# Redesigning a minibinder for a HIRAN domain-containing protein

The target is a bacterial HIRAN domain-containing protein.

Target sequence: MKPHKTQTLFLAWQDYKSRLWFPIGRLTFDGKRYQFVYLKGGKDAERKSGFKPLVCFPQWDEVYYSNHLFPVFANRLMSRSRPEYKNFVKRLNIPFDKEDPMVLLARSEGKRETDALTVFPFPEVNEEGKYELCFFAHGLPYLPKGAISRIEKFQVGDKLWLAHEFQNEYDPKALAFTTQEHYIVGYCPRYLLSNVFDILMQSPELVDVRVEHINHSSIPLRFRLLCKMTYSTLDGLQPFSQTEYQPIVTNKN

Starting binder: MKKRAEVFVQFADNEESLGIDVEDYPDLSDVTVESVLEIAREARKKDGRKVKRTNIRYLSAGENS

Modelled complex:
Amino acid sequence: MKPHKTQTLFLAWQDYKSRLWFPIGRLTFDGKRYQFVYLKGGKDAERKSGFKPLVCFPQWDEVYYSNHLFPVFANRLMSRSRPEYKNFVKRLNIPFDKEDPMVLLARSEGKRETDALTVFPFPEVNEEGKYELCFFAHGLPYLPKGAISRIEKFQVGDKLWLAHEFQNEYDPKALAFTTQEHYIVGYCPRYLLSNVFDILMQSPELVDVRVEHINHSSIPLRFRLLCKMTYSTLDGLQPFSQTEYQPIVTNKN
Amino acid sequence: MKKRAEVFVQFADNEESLGIDVEDYPDLSDVTVESVLEIAREARKKDGRKVKRTNIRYLSAGENS
Repeated sequence: MKPHKTQTLFLAWQDYKSRLWFPIGRLTFDGKRYQFVYLKGGKDAERKSGFKPLVCFPQWDEVYYSNHLFPVFANRLMSRSRPEYKNFVKRLNIPFDKEDPMVLLARSEGKRETDALTVFPFPEVNEEGKYELCFFAHGLPYLPKGAISRIEKFQVGDKLWLAHEFQNEYDPKALAFTTQEHYIVGYCPRYLLSNVFDILMQSPELVDVRVEHINHSSIPLRFRLLCKMTYSTLDGLQPFSQTEYQPIVTNKN
Repeated sequence: MKKRAEVFVQFADNEESLGIDVEDYPDLSDVTVESVLEIAREARKKDGRKVKRTNIRYLSAGENS
């Protein structure tokens, strides 16, 4: 018997008014059933921004189980019966033999126009023992045309550097992706900053970012530049180990 | 000069989005917000254009700026 490797996603909420960002929940799949729990960051969101529990998960301190992906997550994915589905999966650069709901949610970030929820993954550990994940670079619609043209010239495997944009008034830890010659070509997703910022400032050799895929110019900018990041943590710390990522529910073992 | 940082700026009317390297830190531990703001002010004085973005890029040993 070969056990399924547990897949872990986080759910974050952004307050429209304050632009504050909070991790609020965790979704896991162990190969048989899904589990959802609220995180301590969800109580921070309630206190600071008035966030209330999702209708489908009304209790802060309950563990929710299902044999099927919960509708609040499933409804963020295109139905397999739609004719656009194959092109949607291809746009995400996911092989059809590896497409599954958790992988699709992680790569698409599960965004919808109707709410401020974002989904992101706990990183995989690769064969070299490093944390690894793929994601689309953020912020491309706000880049000058020169940067967009530069992105079109990338080849798979090209290195990207991280630069701290210290004048960012909304996120003092914002990290831009740059070329060697200092084009800014996108931004690191906000959910990675808590894991990567301090590592970069102390030991930049521990973080590597490469171009994984460049979609055709007919594809929206949100899905244009796929990056692969690999990193090692300082002193063996796990990613997302800060207090706000800890479950609210307590085990009685 | 093992682990270092560089400061590059983008001026307000740069449609190419190309950053301009204006200062290096031979030791990345010397980077402070105050020192970076000073560098950005000097870049504006020298060039004459407003600085739109100021970025600090962290480099590992042996990397080129």

Every structure and outcome here comes from a computer prediction, not from a measurement at the bench.

1. Binder Ser17 grazes target His182 and Ile184, while binder Glu63 hydrogen-bonds to target Trp161. Is a mutant with Ser17 to Leu and Glu63 to Ile predicted to bind more strongly than the starting design? Prediction: No, it appears to bind more weakly. Leu17 rests against His182, but Ile63 makes no lasting contact, so the lost hydrogen bond may outweigh the new packing.

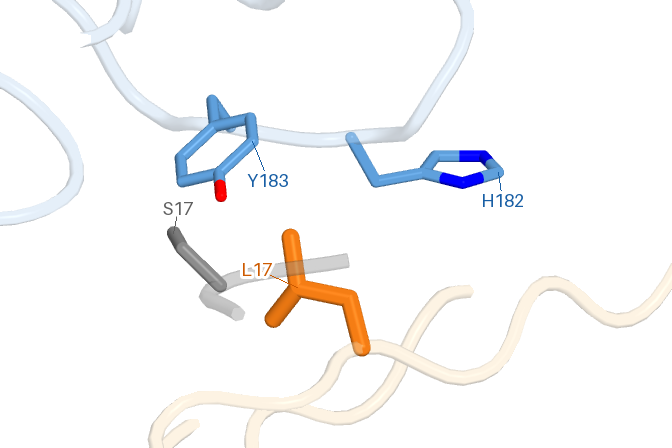
Ser17 to Leu near target His182 and Tyr183, with the old side chain in gray, the new one in orange and target residues in blue. Here and below, any dashes link polar atoms that lie close in one sampled model; the text follows the consensus of the predictions, so the two can differ.

2. Binder Phe8 sits against target Ala163, Thr178, His182 and Ile184, and binder Tyr58 against target His164, Leu200 and Met201. Do Phe8 to Tyr and Tyr58 to Leu worsen modelled binding? Prediction: Yes, greatly. The binder can no longer be placed reliably. Leucine may be too small to cover the largely nonpolar patch under Tyr58, though either substitution could be responsible.

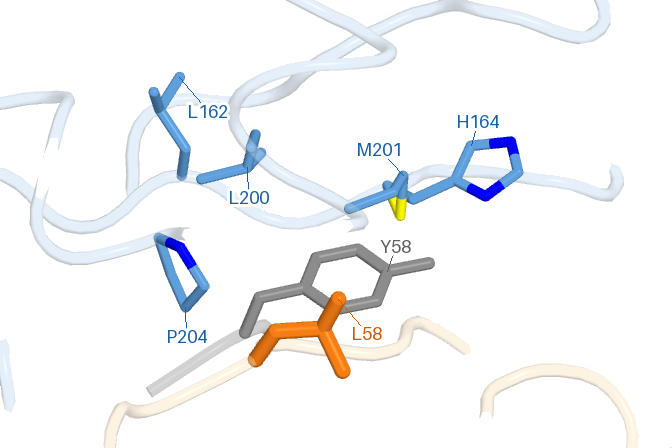
Tyr58 to Leu, with target His164, Leu200, Met201 and Pro204.

3. Phe8 lies on the binder's first strand, and Leu59, on its third, brushes target Trp161 and Pro204. Do Phe8 to Trp and Leu59 to Phe weaken or strengthen the predicted grip? Prediction: They probably weaken it. Phe59 remains peripheral, and Trp8 loses target Ile184, perhaps because the larger ring fits less neatly. Binder Arg4 does gain a salt bridge to target Glu205.

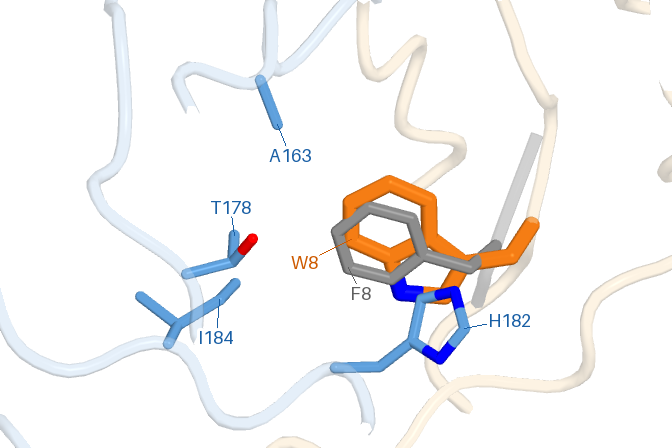
Phe8 to Trp among target Ala163, Thr178, His182 and Ile184.

4. Thr54, on the binder's third strand, hydrogen-bonds to target Gln167. Is Thr54 to Tyr, paired with Phe8 to Tyr, expected to tighten binding? Prediction: No, binding looks weaker. Tyr54 keeps a backbone bond to Gln167 and leans on target Phe166, but threonine's other hydrogen bond is gone. Tyr8 loses target Thr178 and Ile184, suggesting that its added hydroxyl is poorly accommodated.

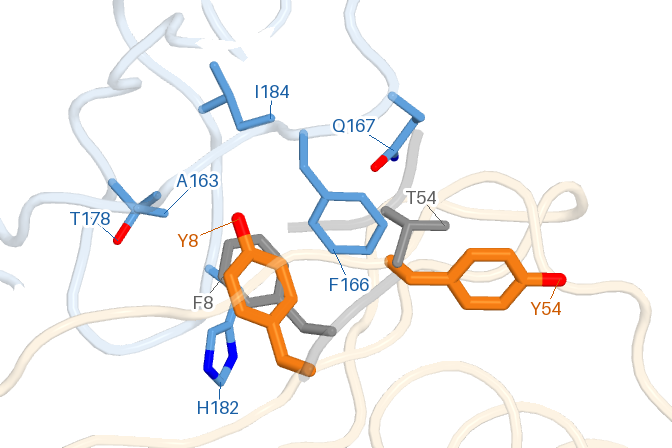
Phe8 to Tyr and Thr54 to Tyr, with target Ala163, Phe166, Gln167 and His182.

5. Binder Glu16, in a loop, only skims target Tyr183. Does Glu16 to Lys with Phe8 to Tyr make a poorer predicted binder? Prediction: Yes, it is worse. Lys16 finds no stable partner, and binder Thr54 loses its backbone bond to target Gln167. Tyr8 again gives up target Thr178 and Ile184, adding to the suspicion that the hydroxyl is unwelcome.

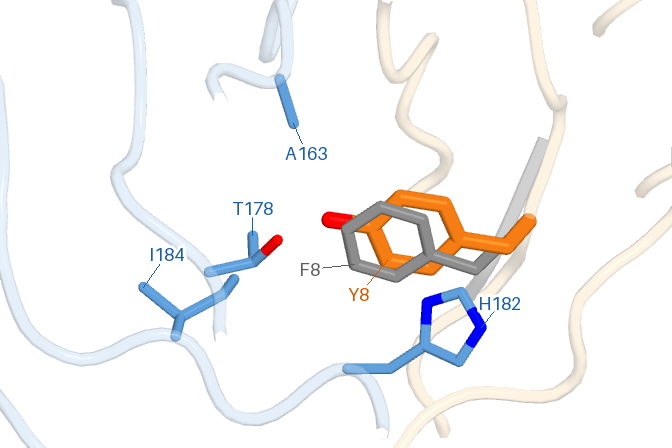
Phe8 to Tyr beside target Ala163, Thr178, His182 and Ile184.

6. Binder Leu28 touches target Met201 and Pro204. Binder Arg57 lies against target Trp161 and hydrogen-bonds to target Thr178, His182 and the backbone of Thr179 and Gln180. What do Leu28 to Lys and Arg57 to Phe do to the computed grip? Prediction: They weaken it sharply. No trustworthy pose emerges. A phenyl ring cannot replace arginine's hydrogen bonds, and lysine brings charge to a nonpolar contact, so both plausibly hurt.

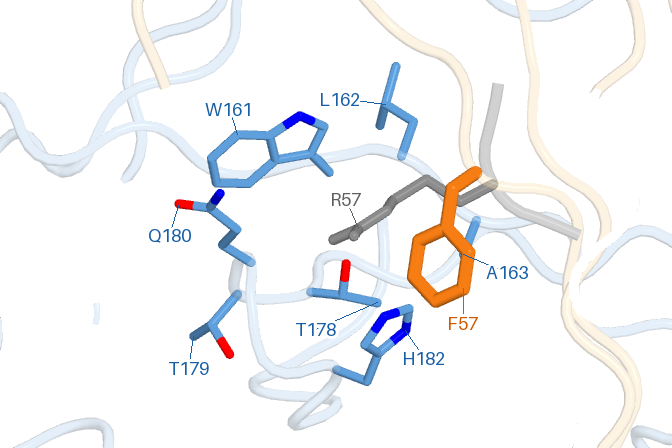
Arg57 to Phe, with target Trp161, Thr178, Thr179, Gln180 and His182.

7. Binder Thr54 and Arg57 both offer the target hydrogen bonds from the third strand. Are Thr54 to Asp and Arg57 to Leu predicted to improve binding? Prediction: No, it appears far weaker. The binder's placement is again uncertain. Leucine, like phenylalanine, has no side-chain donors, which points to arginine's polar network, although Asp54 may share the blame.

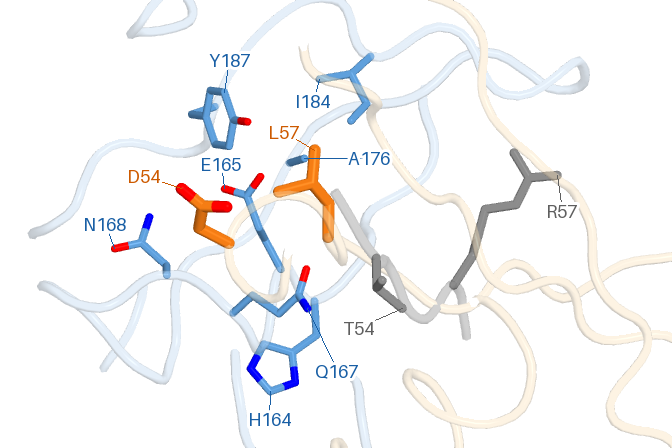
Arg57 to Leu and Thr54 to Asp, overlaid on the earlier pose, with target His164, Glu165, Gln167 and Ile184.

8. Binder Leu18 lightly touches target His182, and binder Ile56 pairs backbone to backbone with target His164. Is modelled binding worse with Leu18 to Trp and Ile56 to His? Prediction: Yes, much worse. His56 keeps the backbone bond, but Trp18 has no settled contact and the binder shifts. A bulkier loop or a more polar strand may disturb how it sits.

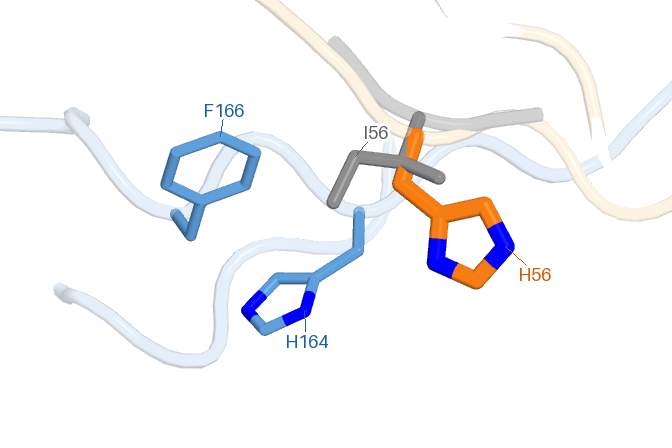
Ile56 to His next to target His164 and Phe166.

9. Binder Gly19 just reaches target His182, while binder Tyr58 covers target His164, Leu200 and Met201. Do Gly19 to Tyr and Tyr58 to Ile loosen or tighten the expected hold? Prediction: They loosen it greatly. As with leucine at position 58, no reliable pose is found. The aromatic ring may be needed there, and the loop may also rely on glycine's flexibility.

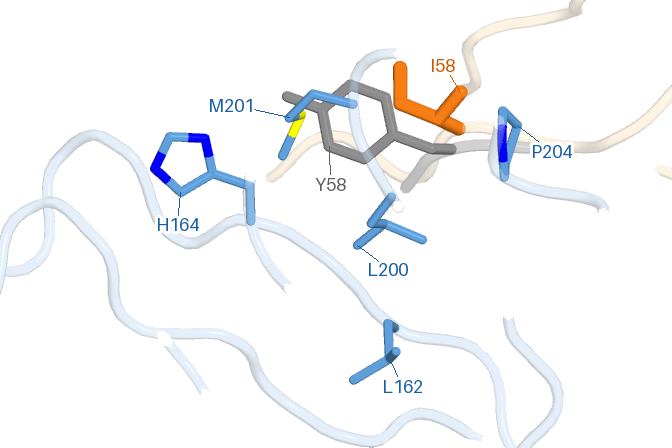
Tyr58 to Ile, with target His164, Leu200, Met201 and Pro204.

10. Binder Lys3 grazes target Gln202, and binder Glu63 hydrogen-bonds to target Trp161. Do Lys3 to Arg and Glu63 to Ile raise predicted affinity? Prediction: No, they appear to lower it. Arg3 has no persistent contact, and Ile63 merely brushes Trp161. Both mutants carrying Ile63 have lost ground, which suggests that the glutamate's hydrogen bond is useful.

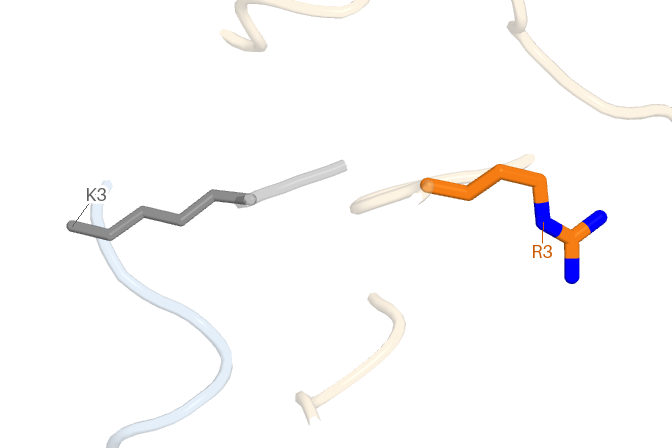
Lys3 to Arg, with no target residue near enough to draw.

11. In the binder's loop, Glu16 skims target Tyr183, and Ser17 skims target His182 and Ile184. Do Glu16 to Asp and Ser17 to Pro make computed binding worse? Prediction: No, it is better, and this becomes the best design so far. Asp16 stays marginal, while Pro17 nestles against His182 and Tyr183. Proline may stiffen the loop and offer the aromatic rings a nonpolar face, though its effect cannot be separated from Asp16's.

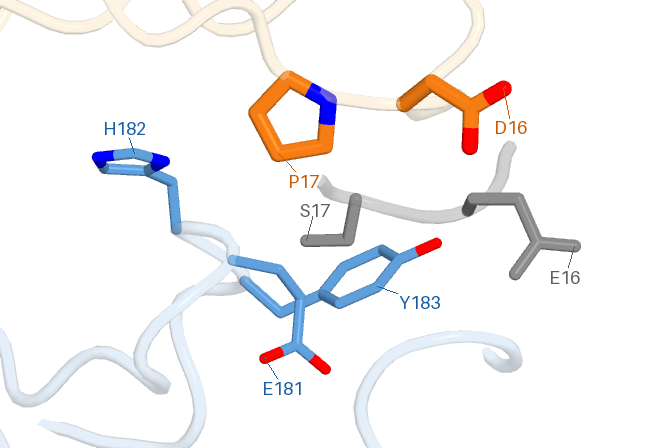
Ser17 to Pro and Glu16 to Asp near target Glu181, His182 and Tyr183.

12. In this new design, binder Asn55 makes only glancing contact with target His164, Glu165, Phe166 and Ile184. Binder Ile56 bonds to the His164 backbone and touches His164 and Phe166. Do Asn55 to Leu and Ile56 to Val weaken or strengthen the modelled grip? Prediction: They strengthen it, and both are carried forward. Leu55 settles against target Ala163, Glu165 and Ile184, while Val56 retains the backbone bond and Phe166. Leucine plausibly suits this partly nonpolar surface better than an amide, but valine may contribute too.

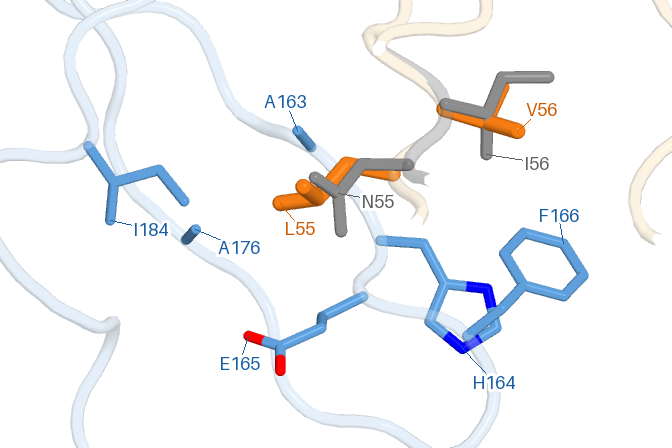
Asn55 to Leu and Ile56 to Val, with target Ala163, His164, Glu165, Phe166 and Ile184.

13. Binder Lys3 now has no regular partner, and binder Phe8 touches target Ala163, Thr178 and His182. Is a mutant with Lys3 to Arg and Phe8 to Ile predicted to bind more strongly than the best design so far? Prediction: No, more weakly. Arg3 hardly reaches the target, Ile8 keeps only His182, and binder Pro17 loses target Pro144, Gly146 and Ala147. Isoleucine probably lacks the ring's reach.

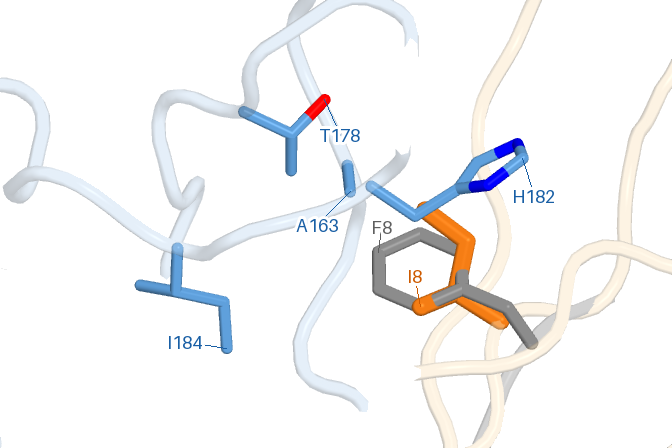
Phe8 to Ile among target Ala163, Thr178, His182 and Ile184.

14. Binder Glu6 hydrogen-bonds to target His182, and binder Leu28 rests on target Pro204. Does predicted binding suffer with Glu6 to Leu and Leu28 to Tyr? Prediction: Yes, badly. Leu6 cannot form the hydrogen bond, Tyr28 finds no lasting contact, and the salt bridge from binder Arg4 to target Glu205 disappears. These separate losses probably add up.

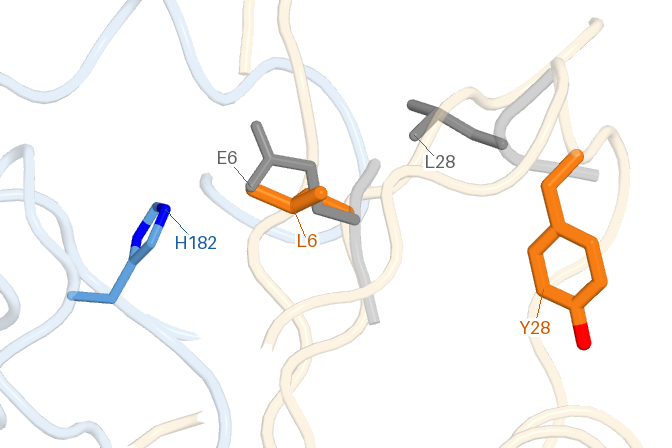
Leu28 to Tyr and Glu6 to Leu, with target His182.

15. Binder Phe8 and Leu28 supply nonpolar packing, around target Ala163 and Pro204 respectively. Which way do Phe8 to Ile and Leu28 to Tyr move the computed grip? Prediction: It becomes much weaker. Ile8 misses Ala163, Tyr28 leaves Pro204, and binder Arg4 again loses its salt bridge. Shape seems to matter here as well as hydrophobicity.

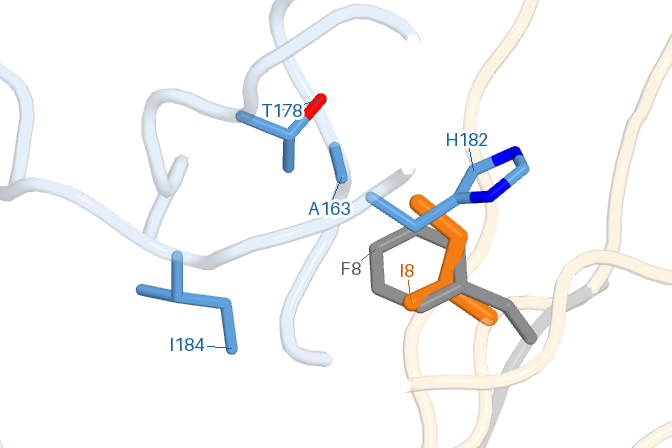
Phe8 to Ile beside target Ala163, Thr178, His182 and Ile184.

16. Binder Gln10 brushes target Ile184, while binder Pro17 lies against target Pro144, Gly146, Ala147 and Tyr183. Are Gln10 to Leu and Pro17 to Ser expected to strengthen binding? Prediction: No, it appears comparable, and neither is kept. Leu10 presses on Ile184. Ser17 keeps Pro144 and forms a backbone bond with Ile184, and binder Asp16 forms another with Ala147. These gains may offset the lost proline packing.

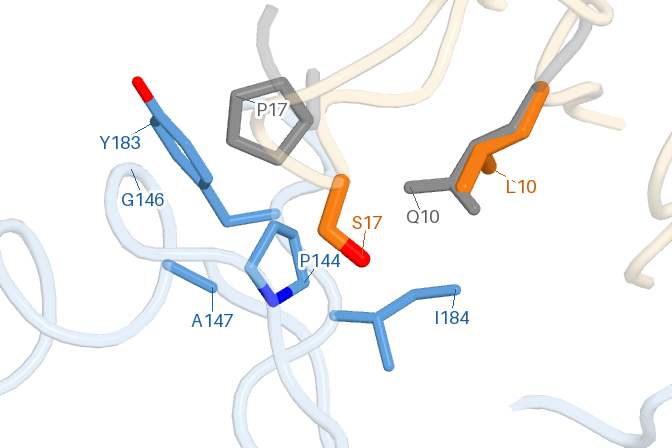
Pro17 to Ser and Gln10 to Leu, with target Pro144, Gly146, Ala147, Tyr183 and Ile184.

17. Binder Val56 pairs with target His164 and touches target Phe166. Is Val56 to Ile, combined with Phe8 to Ile, worse in modelled binding than the best design so far? Prediction: Yes, far worse. Ile8 again misses target Ala163, and binder Arg4 and Pro17 lose contacts, all likely costs. Ile56 keeps valine's partners, so the contacts do not fully explain the size of the drop.

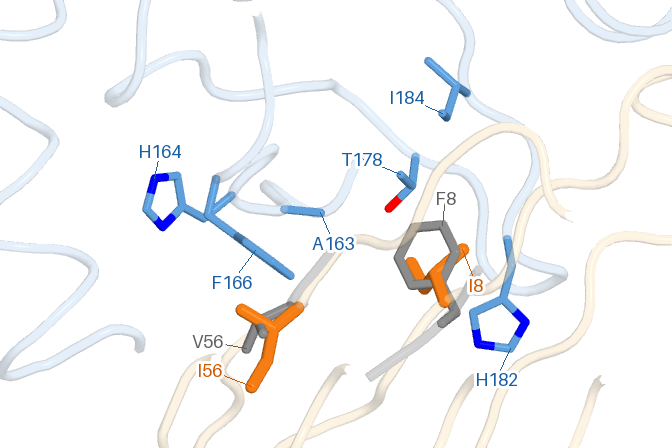
Phe8 to Ile and Val56 to Ile, with target Ala163, His164, Phe166, Thr178 and His182.

18. Binder Leu28 and Val56 lay their side chains on target Pro204 and Phe166 respectively. Do Leu28 to Gly and Val56 to Gly weaken or strengthen the predicted hold? Prediction: They weaken it severely. Both packing contacts vanish, although Gly56 keeps the backbone bond to target His164. Glycine leaves no side chain to bury and may also loosen the strand.

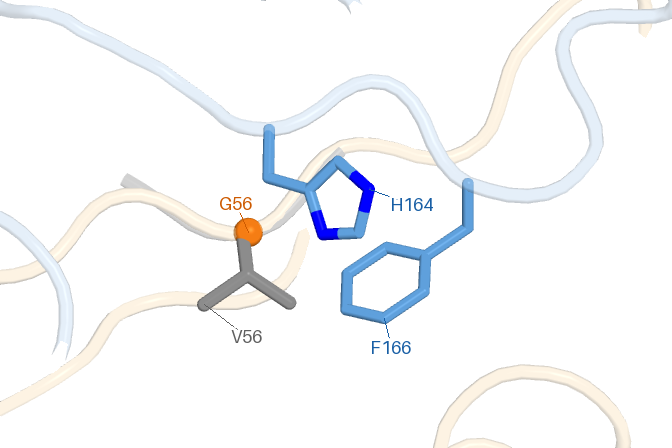
Val56 to Gly next to target His164 and Phe166.

The best design overall is mutant 12, which carries Glu16 to Asp, Ser17 to Pro, Asn55 to Leu and Ile56 to Val. It is predicted to bind far better than the starting design, with a confidently modelled interface.

Final binder: MKKRAEVFVQFADNEDPLGIDVEDYPDLSDVTVESVLEIAREARKKDGRKVKRTLVRYLSAGENS

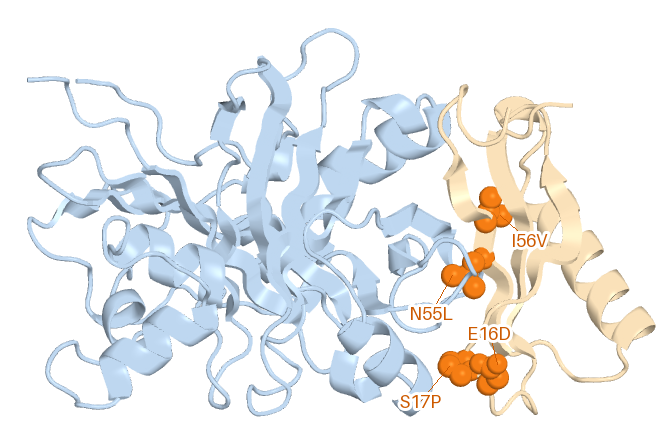
The final complex, with the target in pale blue, the binder in pale orange and the substituted side chains as orange spheres.

The predictions favor a binder whose third strand pairs with the backbone of target Leu162, His164 and Phe166. Along that strand, they favor Leu55 over target Ala163 and Ile184, a compact Val56 against Phe166, Arg57 to hydrogen-bond around target Thr178 to His182, and an aromatic Tyr58 on target Leu200, Met201 and Pro204. Elsewhere on the binder, they prefer Phe8's plain ring, a nonpolar Leu28, and Glu6 and Glu63 as hydrogen-bond partners for target His182 and Trp161. Proline suits binder position 17, though serine does about as well alongside Leu10.

Because substitutions come in pairs, each single-residue preference is an inference. Still, the predictions argue against reshaping Phe8, trading Tyr58 for an aliphatic residue, replacing hydrogen-bonding side chains with greasy ones, or cutting packing residues down to glycine.